# Nanobody mutations against a cyclophilin TM1367-like protein

The surface covered by this nanobody (VHH) combined aromatic side chains on the target's strands with a short helical turn and polar loops. The target was a cyclophilin TM1367-like domain-containing protein from a Gammaproteobacteria bacterium, and its sequence here may be a single domain. All structures and effects on binding came from computer prediction rather than measurement.

Target sequence: MKTLILKIGPISLVAELLDTPTAKEILKHVPFTSSVNTWGDEVYFDTPINVSKETNAKDIVEAGELAFWVEGSCIAIGFGPTPISQGNEIRLAAKTNIWGQSLTDVKLLSKAKDGDPVSVEIYDDSVHSD

Starting binder: QVQLQESGGGLVQAGGSLRLSCAASGRTVSDYNMGWFRQAPGKEREFVAAIKWSNGNTKYVDSVKGRFTISRDNSKNTVYLEMNSLKPEDTAVYYCGAAVKLIYLFVEGDPDAYWGQGTQVTVSS

The predicted pose of the binder on its target:
């Protein structure tokens, strides 16, 4: 099972990959760096990844789902309402491919700011062994 | 503050080609994303292609890859959409859009998105 660490400003998320075409393509491009964009309670960032929209793509996501915005080539992580949300839903600007699940509480992303550095890397637990 | 004017639409037979132009004025677009969206009768507006002005990076919807090419001309502040191998399904009003962040073009009525008036493309079988 492959896991990634997404370092997003002051926050680190441990991500579990789903078995999807998008997840496989992301894994091929790791490691890479980017910078934070915010949009309400969503963080998204540019990637070097190009994939097709999957038939099960969705624009309303659950907290912890890791999304990929095909048209923008961005990883997107919603953690609360966005400018187009109704109520408490996490509504993204387009239908997105779900490629992973965060094992870390995504509400911590409220601390990330526009322009913060991003890195996406293979998570190697042996490096962090104490 | 950005004004966009599309041109180059028209009637063409299937398999034919058209070139759309979108001239930008009123403000420097050097840090903008510019793109084309289209709306067929009875359908929602859909993304076609975008280019980031600063570096020329392009994105396309799958249905047009290999047939359509988006490009820019810095000297004319103009974005082009070269449409080849046209199909009846490509019939739509084509809108040029511009925004600092691409996401704004995906939100209907976003105040930070600028749009042209549209140009009709009709592909006959």
């Amino acid at each position: 099972m492959k896991t990634l660490i997404l370092k997003i400003g002051p926050i680190s998320l441990v991500a579990e990959l789903l078995d999807t075409p998008t997840a496989k393509e992301i894994l091929k491009h790791v490691p890479f760096t980017s910078s934070v964009n915010t949009w309400g309670d969503e963080v998204y960032f540019d990637t070097p990844i190009n994939v097709s929209k999957e038939t099960n793509a969705k624009d309303i996501v659950e907290a912890g789902e890791l999304a990929f915005w095909v048209e923008g080539s961005c990883i997107a992580i919603g953690f609360g309402p966005t400018p187009i949300s109704q109520g408490n839903e996490i509504r993204l600007a387009a239908k997105t491919n779900i490629w992973g699940q965060s094992l870390t509480d995504v509400k911590l992303l409220s601390k990330a700011k526009d322009g913060d550095p991003v890195s996406v890397e293979i998570y190697d637990d042996s490096v962090h062994s104490d | 503050q950005v004004q966009l004017q599309e041109s180059g639409g028209g009637l063409v037979q299937a398999g034919g080609s058209l070139r759309l132009s979108c001239a930008a004025s009123g403000r420097t677009v050097s840090d903008y994303n510019m793109g084309w969206f289209r709306q067929a009768p009875g359908k929602e507006r859909e993304f076609v292609a975008a280019i980031k002005w600063s570096n020329g990076n392009t994105k396309y919807v799958d249905s047009v890859k290999g047939r359509f090419t988006i490009s820019r001309d810095n000297s004319k502040n103009t974005v082009y959409l070269e449409m080849n191998s046209l199909k009846p399904e490509d019939t739509a009003v084509y809108y040029c859009g511009a925004a600092v962040k691409l996401i704004y073009l995906f939100v209907e009525g976003d105040p930070d998105a600028y749009w042209g008036q549209g140009t009709q493309v009709t592909v006959s079988s």

Residues are numbered sequentially along each chain, without an antibody numbering scheme. In the starting model, the binder's CDR3 loop lay across the target's Trp39, Tyr44 and Trp69, while its CDR2 reached Asn50 and Ser73. In the binder's framework, Phe47 rested against the target's Glu71, and Asp62 hydrogen-bonded to the target's Ser52. Each variant was made from the running best, initially the starting binder, and compared with it.

## 1. Phenylalanine 106 to tyrosine

The binder's Phe106, in CDR3, lay against the target's Trp69 and Glu71. Mutating it to tyrosine was expected to weaken the complex greatly, and the starting binder stayed in place.

The variant could not be confidently positioned on the target. Tyrosine adds only a hydroxyl at the ring's tip, so that group may have been crowded or buried without a hydrogen-bond partner.

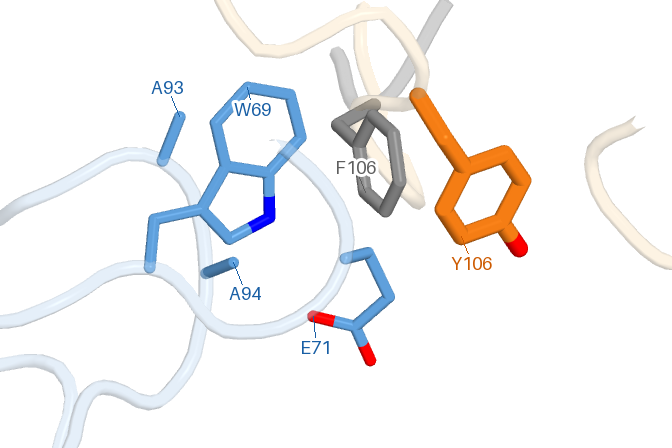
Phenylalanine 106 to tyrosine near the target's Trp69 and Glu71, with the old side chain in gray, the new one in orange and target residues in blue. Throughout, dashed lines are the polar contacts of just the one model drawn; the description keeps to bonds found in a majority of the models.

## 2. Isoleucine 103 to valine

The binder's Ile103, in CDR3, sat among the target's Trp39, Tyr44, Trp69 and Ala93. According to the prediction, valine made the binder about as good at holding the target as before, and it was not carried forward.

Val103 kept the aromatic contacts but no longer reached Ala93, while the binder's Tyr104 came against Trp39. The retained hydrophobic packing, perhaps helped by this neighbor, seemed to make up for the shorter side chain.

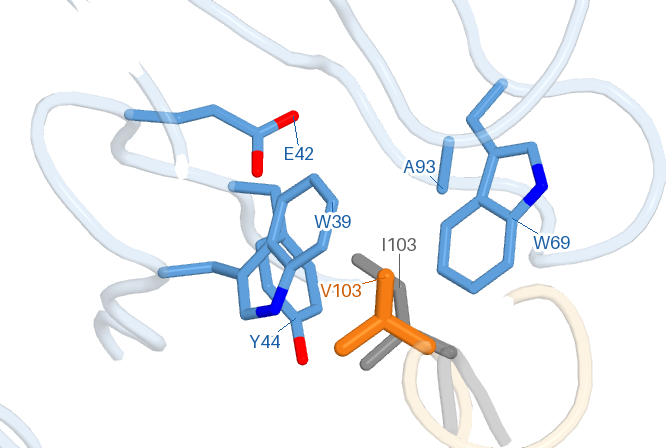
Isoleucine 103 to valine, with the target's Trp39, Tyr44, Trp69 and Ala93.

## 3. Phenylalanine 106 to histidine

This mutation put histidine in place of the binder's Phe106, whose ring met the target's Trp69 and Glu71. It sharply impaired predicted binding and was dropped.

No reliable bound arrangement emerged. Histidine is smaller and more polar than phenylalanine, and probably offered too little nonpolar surface to Trp69.

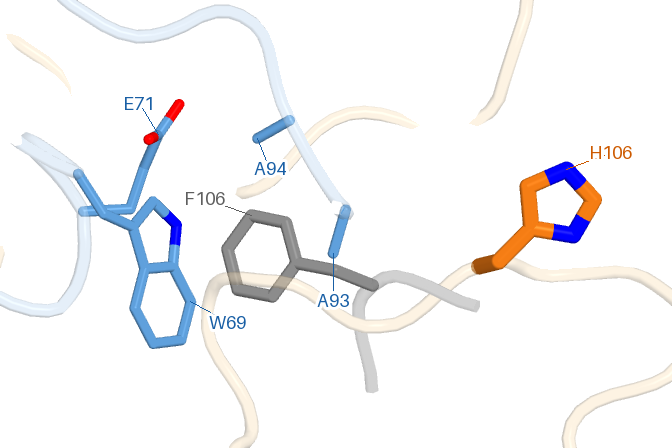
Phenylalanine 106 to histidine near the target's Trp69 and Glu71, with the variant superimposed on the earlier design's pose.

## 4. Phenylalanine 106 to arginine

Here arginine replaced the binder's Phe106 beside the target's Trp69 and Glu71. The binder carrying it fell far short of the running best in modelled binding and was set aside.

Its placement on the target was uncertain. Arginine can pair with glutamate and stack on tryptophan, but a flexible, charged chain apparently could not substitute for a hydrophobic ring here.

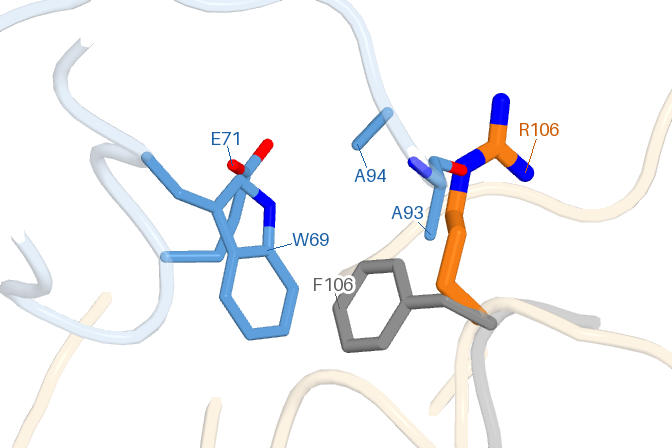
Phenylalanine 106 to arginine, with the target's Trp69, Glu71, Ala93 and Ala94.

## 5. Phenylalanine 106 to tryptophan

The binder's Phe106, in contact with the target's Trp69 and Glu71, was changed to tryptophan. Introducing this mutation raised predicted binding, and the variant became the running best.

Trp106 kept the same partners, and the binder's Lys52 gained contact with the target's Asp46. The indole probably supplied a broader nonpolar face without projecting a hydroxyl as tyrosine does. Taken together, the substitutions suggested a preference for a large, mostly hydrophobic ring.

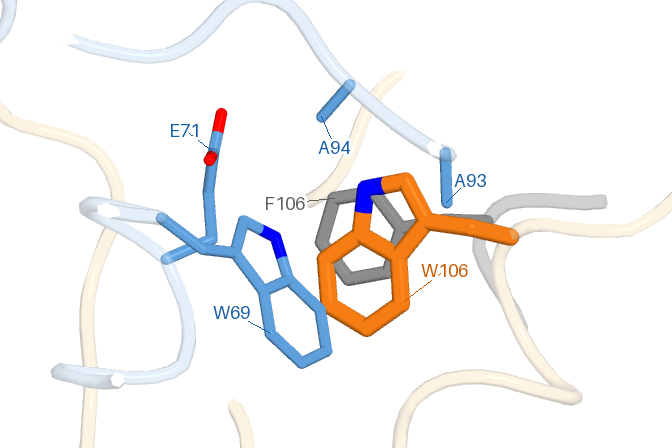
Phenylalanine 106 to tryptophan beside the target's Trp69 and Glu71.

## 6. Valine 29 to phenylalanine

The binder's Val29, in CDR1, had no consistent contact with the target. Phenylalanine there was expected to weaken the complex, so valine stayed.

Phe29 made no lasting contact either, but the binder's Lys52 lost its packing against the target's Asp46. The bulkier residue may have shifted neighboring loops, although the contacts did not establish a cause.

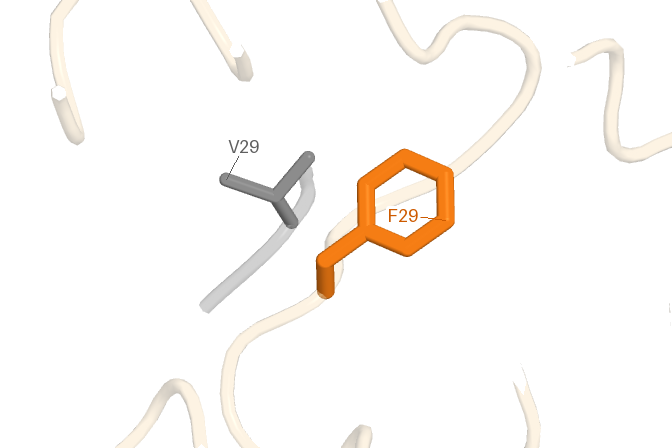
Valine 29 to phenylalanine, with the old binder superimposed on the new pose and no target residue close enough to draw.

## 7. Lysine 101 to tyrosine

The binder's Lys101, in CDR3, formed a salt bridge with the target's Asp114 and a hydrogen bond to the backbone of its Thr38. According to the prediction, tyrosine made the binder much worse at holding the target, and lysine was retained.

The modelling gave no dependable binding position. Tyrosine can donate a hydrogen bond but has no positive charge, so losing the Asp114 pairing was a likely cause.

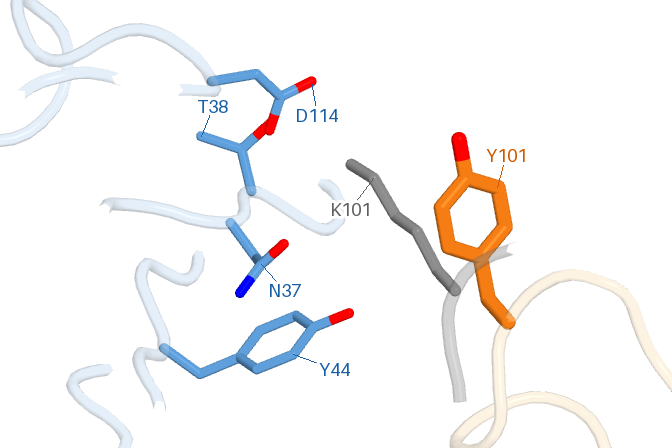
Lysine 101 to tyrosine, with the target's Asn37, Thr38, Tyr44 and Asp114.

## 8. Leucine 102 to alanine

The binder's Leu102, in CDR3, leaned against the target's Trp69. Shortening it to alanine severely impaired computed binding, and the mutation was discarded.

The variant lacked a well-defined place on the target. A lone methyl group probably left part of Trp69 uncovered, suggesting that leucine's hydrophobic bulk mattered.

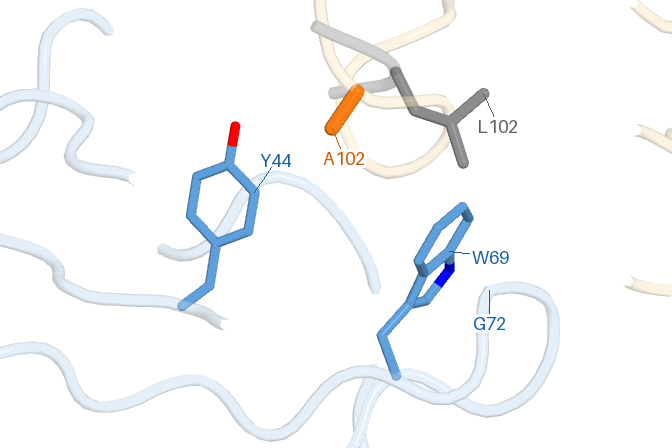
Leucine 102 to alanine near the target's Tyr44, Trp69 and Gly72.

## 9. Lysine 101 to phenylalanine

This variant placed phenylalanine at the binder's Lys101, the partner of the target's Asp114 and Thr38 backbone. It greatly underperformed the running best in predicted binding and was not kept.

Again, no trustworthy complex emerged. Both aromatic replacements removed the charge and added a rigid ring, so either change could have disrupted this polar site.

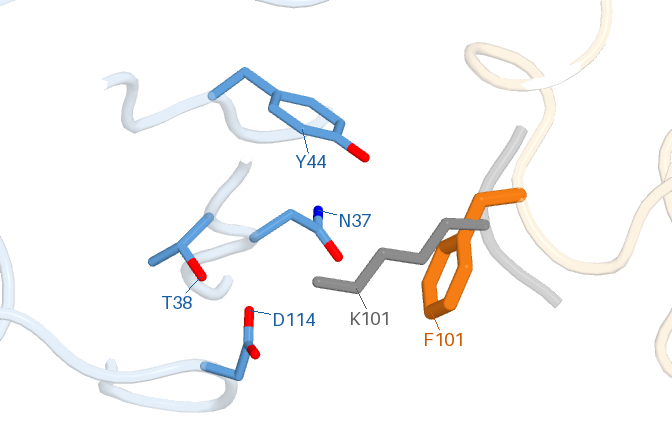
Lysine 101 to phenylalanine near the target's Thr38 and Asp114.

## 10. Lysine 59 to asparagine

In the running best, the binder's Lys59, in CDR2, touched the target's Glu71 and Ser73 and hydrogen-bonded to the latter. Introducing asparagine raised modelled binding, and this variant, which also carried Trp106, became the running best.

Asn59 kept a hydrogen bond to Ser73 and added bonds to the backbone of the target's Val70 and Glu71. Its short amide can both donate and accept hydrogen bonds, and probably suited this helical turn better than a long, mobile lysine.

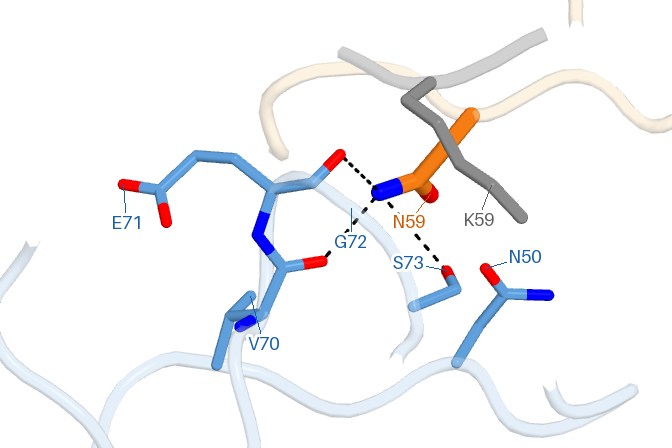
Lysine 59 to asparagine, with the target's Val70, Glu71, Gly72 and Ser73.

## 11. Lysine 52 to asparagine

The binder's Lys52, in CDR2, lay against the target's Asp46, formed a salt bridge with it and hydrogen-bonded to the backbone of the target's Gly72. Asparagine was expected to weaken the complex and was not adopted.

Asn52 made only a hydrogen bond to Asp46, and the binder's Asn59 lost its backbone bonds to Val70 and Glu71. Lysine's charge and reach seemed to help hold CDR2 in position.

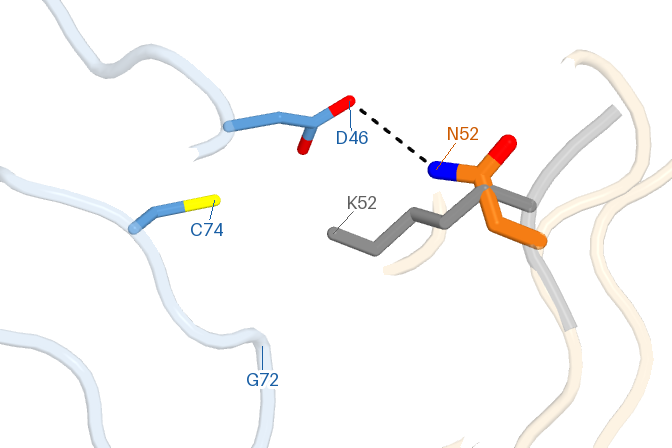
Lysine 52 to asparagine, with the target's Asp46, Gly72 and Cys74.

## 12. Isoleucine 103 to phenylalanine

Phenylalanine replaced the binder's Ile103 among the target's Trp39, Tyr44, Trp69 and Ala93. According to the prediction, this made the binder worse at holding the target, so the running best stood.

Phe103 touched the same residues, but other contacts shifted. The binder's Lys52 lost its packing with Asp46, and its Val107 left the target's Ile84. Its Asn59 traded the Glu71 backbone bond for packing against Glu71 and a bond to the target's Asn50. The ring may have been too bulky to fit without displacing the binder.

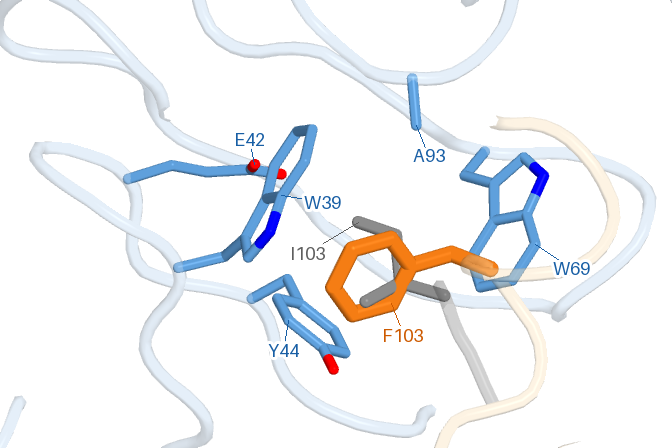
Isoleucine 103 to phenylalanine among the target's Trp39, Tyr44, Trp69 and Ala93.

## 13. Tyrosine 104 to phenylalanine

The binder's Tyr104, in CDR3, rested against the target's Trp39. Changing it to phenylalanine hardly moved predicted binding, and tyrosine remained.

Phe104 met Trp39 too, suggesting that the hydroxyl contributed little.

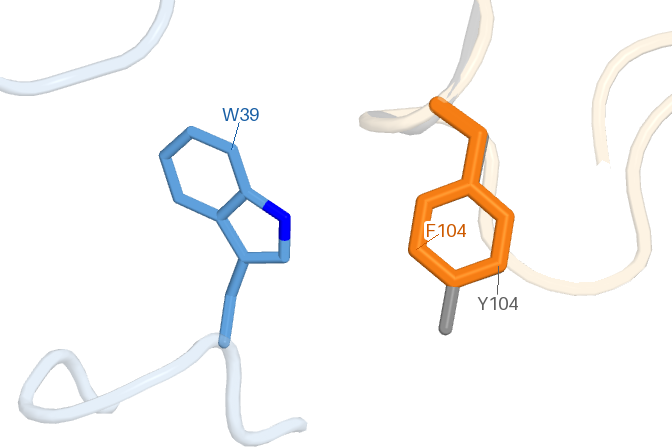
Tyrosine 104 to phenylalanine beside the target's Trp39.

## 14. Serine 54 to glutamine

The binder's Ser54, in CDR2, only grazed the target's Asp46. The variant with glutamine roughly matched the running best in computed binding and was not taken further.

Gln54 brushed the target's Ser35 instead. Neither side chain engaged firmly, as would be expected at the rim of an interface.

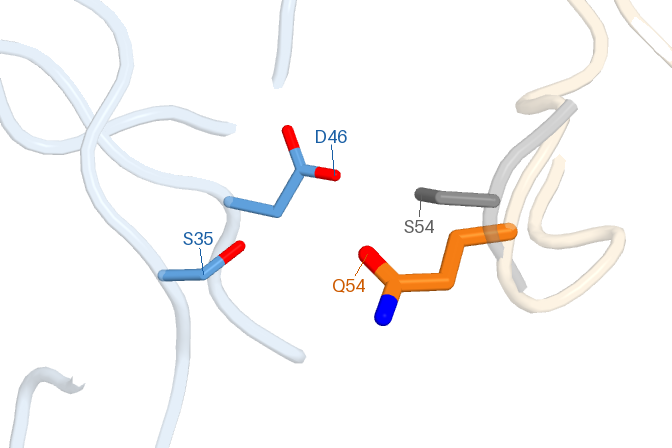
Serine 54 to glutamine, with the target's Ser35 and Asp46.

## 15. Isoleucine 103 to leucine

The binder's Ile103, surrounded by the target's Trp39, Tyr44, Trp69 and Ala93, was changed to its isomer leucine. Introducing it raised predicted binding, and the variant became the running best, retaining Asn59 and Trp106.

Leu103 had the same partners. The binder's Asn59 gained packing against Glu71 but lost its Val70 backbone bond, its Lys101 lost the Thr38 backbone bond, and its Val107 lost contact with Ile84. These changes did not explain the gain. Leucine's branch, farther from the backbone, may have fitted the pocket better than isoleucine or valine, without phenylalanine's bulk.

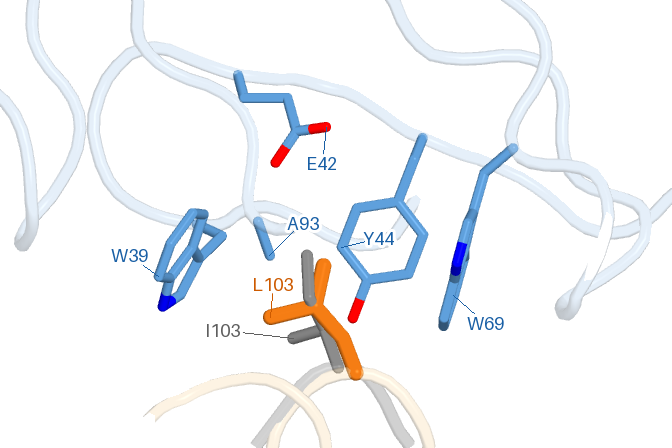
Isoleucine 103 to leucine within the target's Trp39, Tyr44, Trp69 and Ala93.

## 16. Valine 107 to phenylalanine

The binder's Val107, in CDR3, touched the target's Trp39. Phenylalanine was expected to weaken the complex greatly, and valine was kept.

Phe107 reached the target's Ile84 and Ala93 as well as Trp39, while the binder's Leu103 lost Ala93. The ring may have crowded Leu103, so touching more of the target did not mean a better fit.

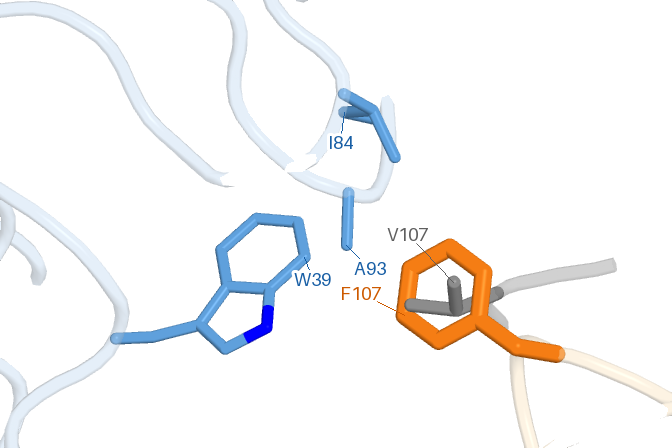
Valine 107 to phenylalanine, with the target's Trp39, Ile84 and Ala93.

## The final design and what the target favored

The best design carried lysine 59 to asparagine, isoleucine 103 to leucine and phenylalanine 106 to tryptophan. Its interface was confidently modelled, and its predicted binding was far better than the starting binder's.

Final binder: QVQLQESGGGLVQAGGSLRLSCAASGRTVSDYNMGWFRQAPGKEREFVAAIKWSNGNTNYVDSVKGRFTISRDNSKNTVYLEMNSLKPEDTAVYYCGAAVKLLYLWVEGDPDAYWGQGTQVTVSS

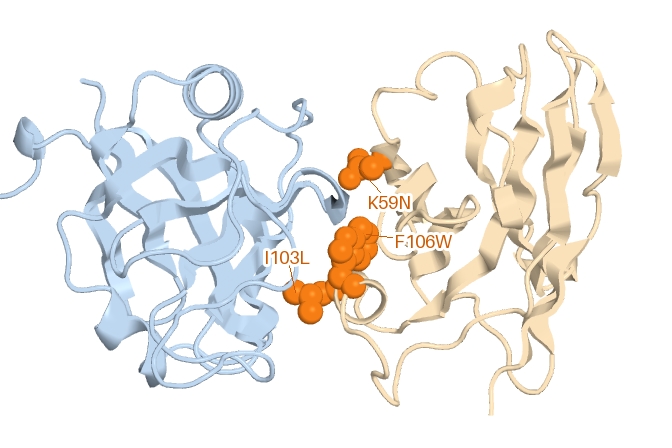
The final complex, with the target in pale blue, the binder in pale orange and side chains differing from the start as orange spheres.

The predictions favored a closely fitted hydrophobic CDR3 over the target's Trp39, Tyr44 and Trp69. This meant leucine's bulk at binder position 102, a medium aliphatic side chain at 103, preferably leucine, and compact valine at 107. At 106 they favored tryptophan, which in the final model met the target's Trp69, Glu71 and Ala93.

Around that core, they favored the binder's Lys52 and Lys101 opposite the target's Asp46 and Asp114, with Asn59 hydrogen-bonding to the target's Glu71 backbone and Ser73. The framework contacts of Phe47 and Asp62 persisted but were untested, while binder positions 54 and 104 tolerated the substitutions tried.

The predictions argued against tyrosine, histidine or arginine at binder position 106, alanine at 102, phenylalanine at 29, 103 or 107, and uncharged replacements for the lysines at 52 and 101.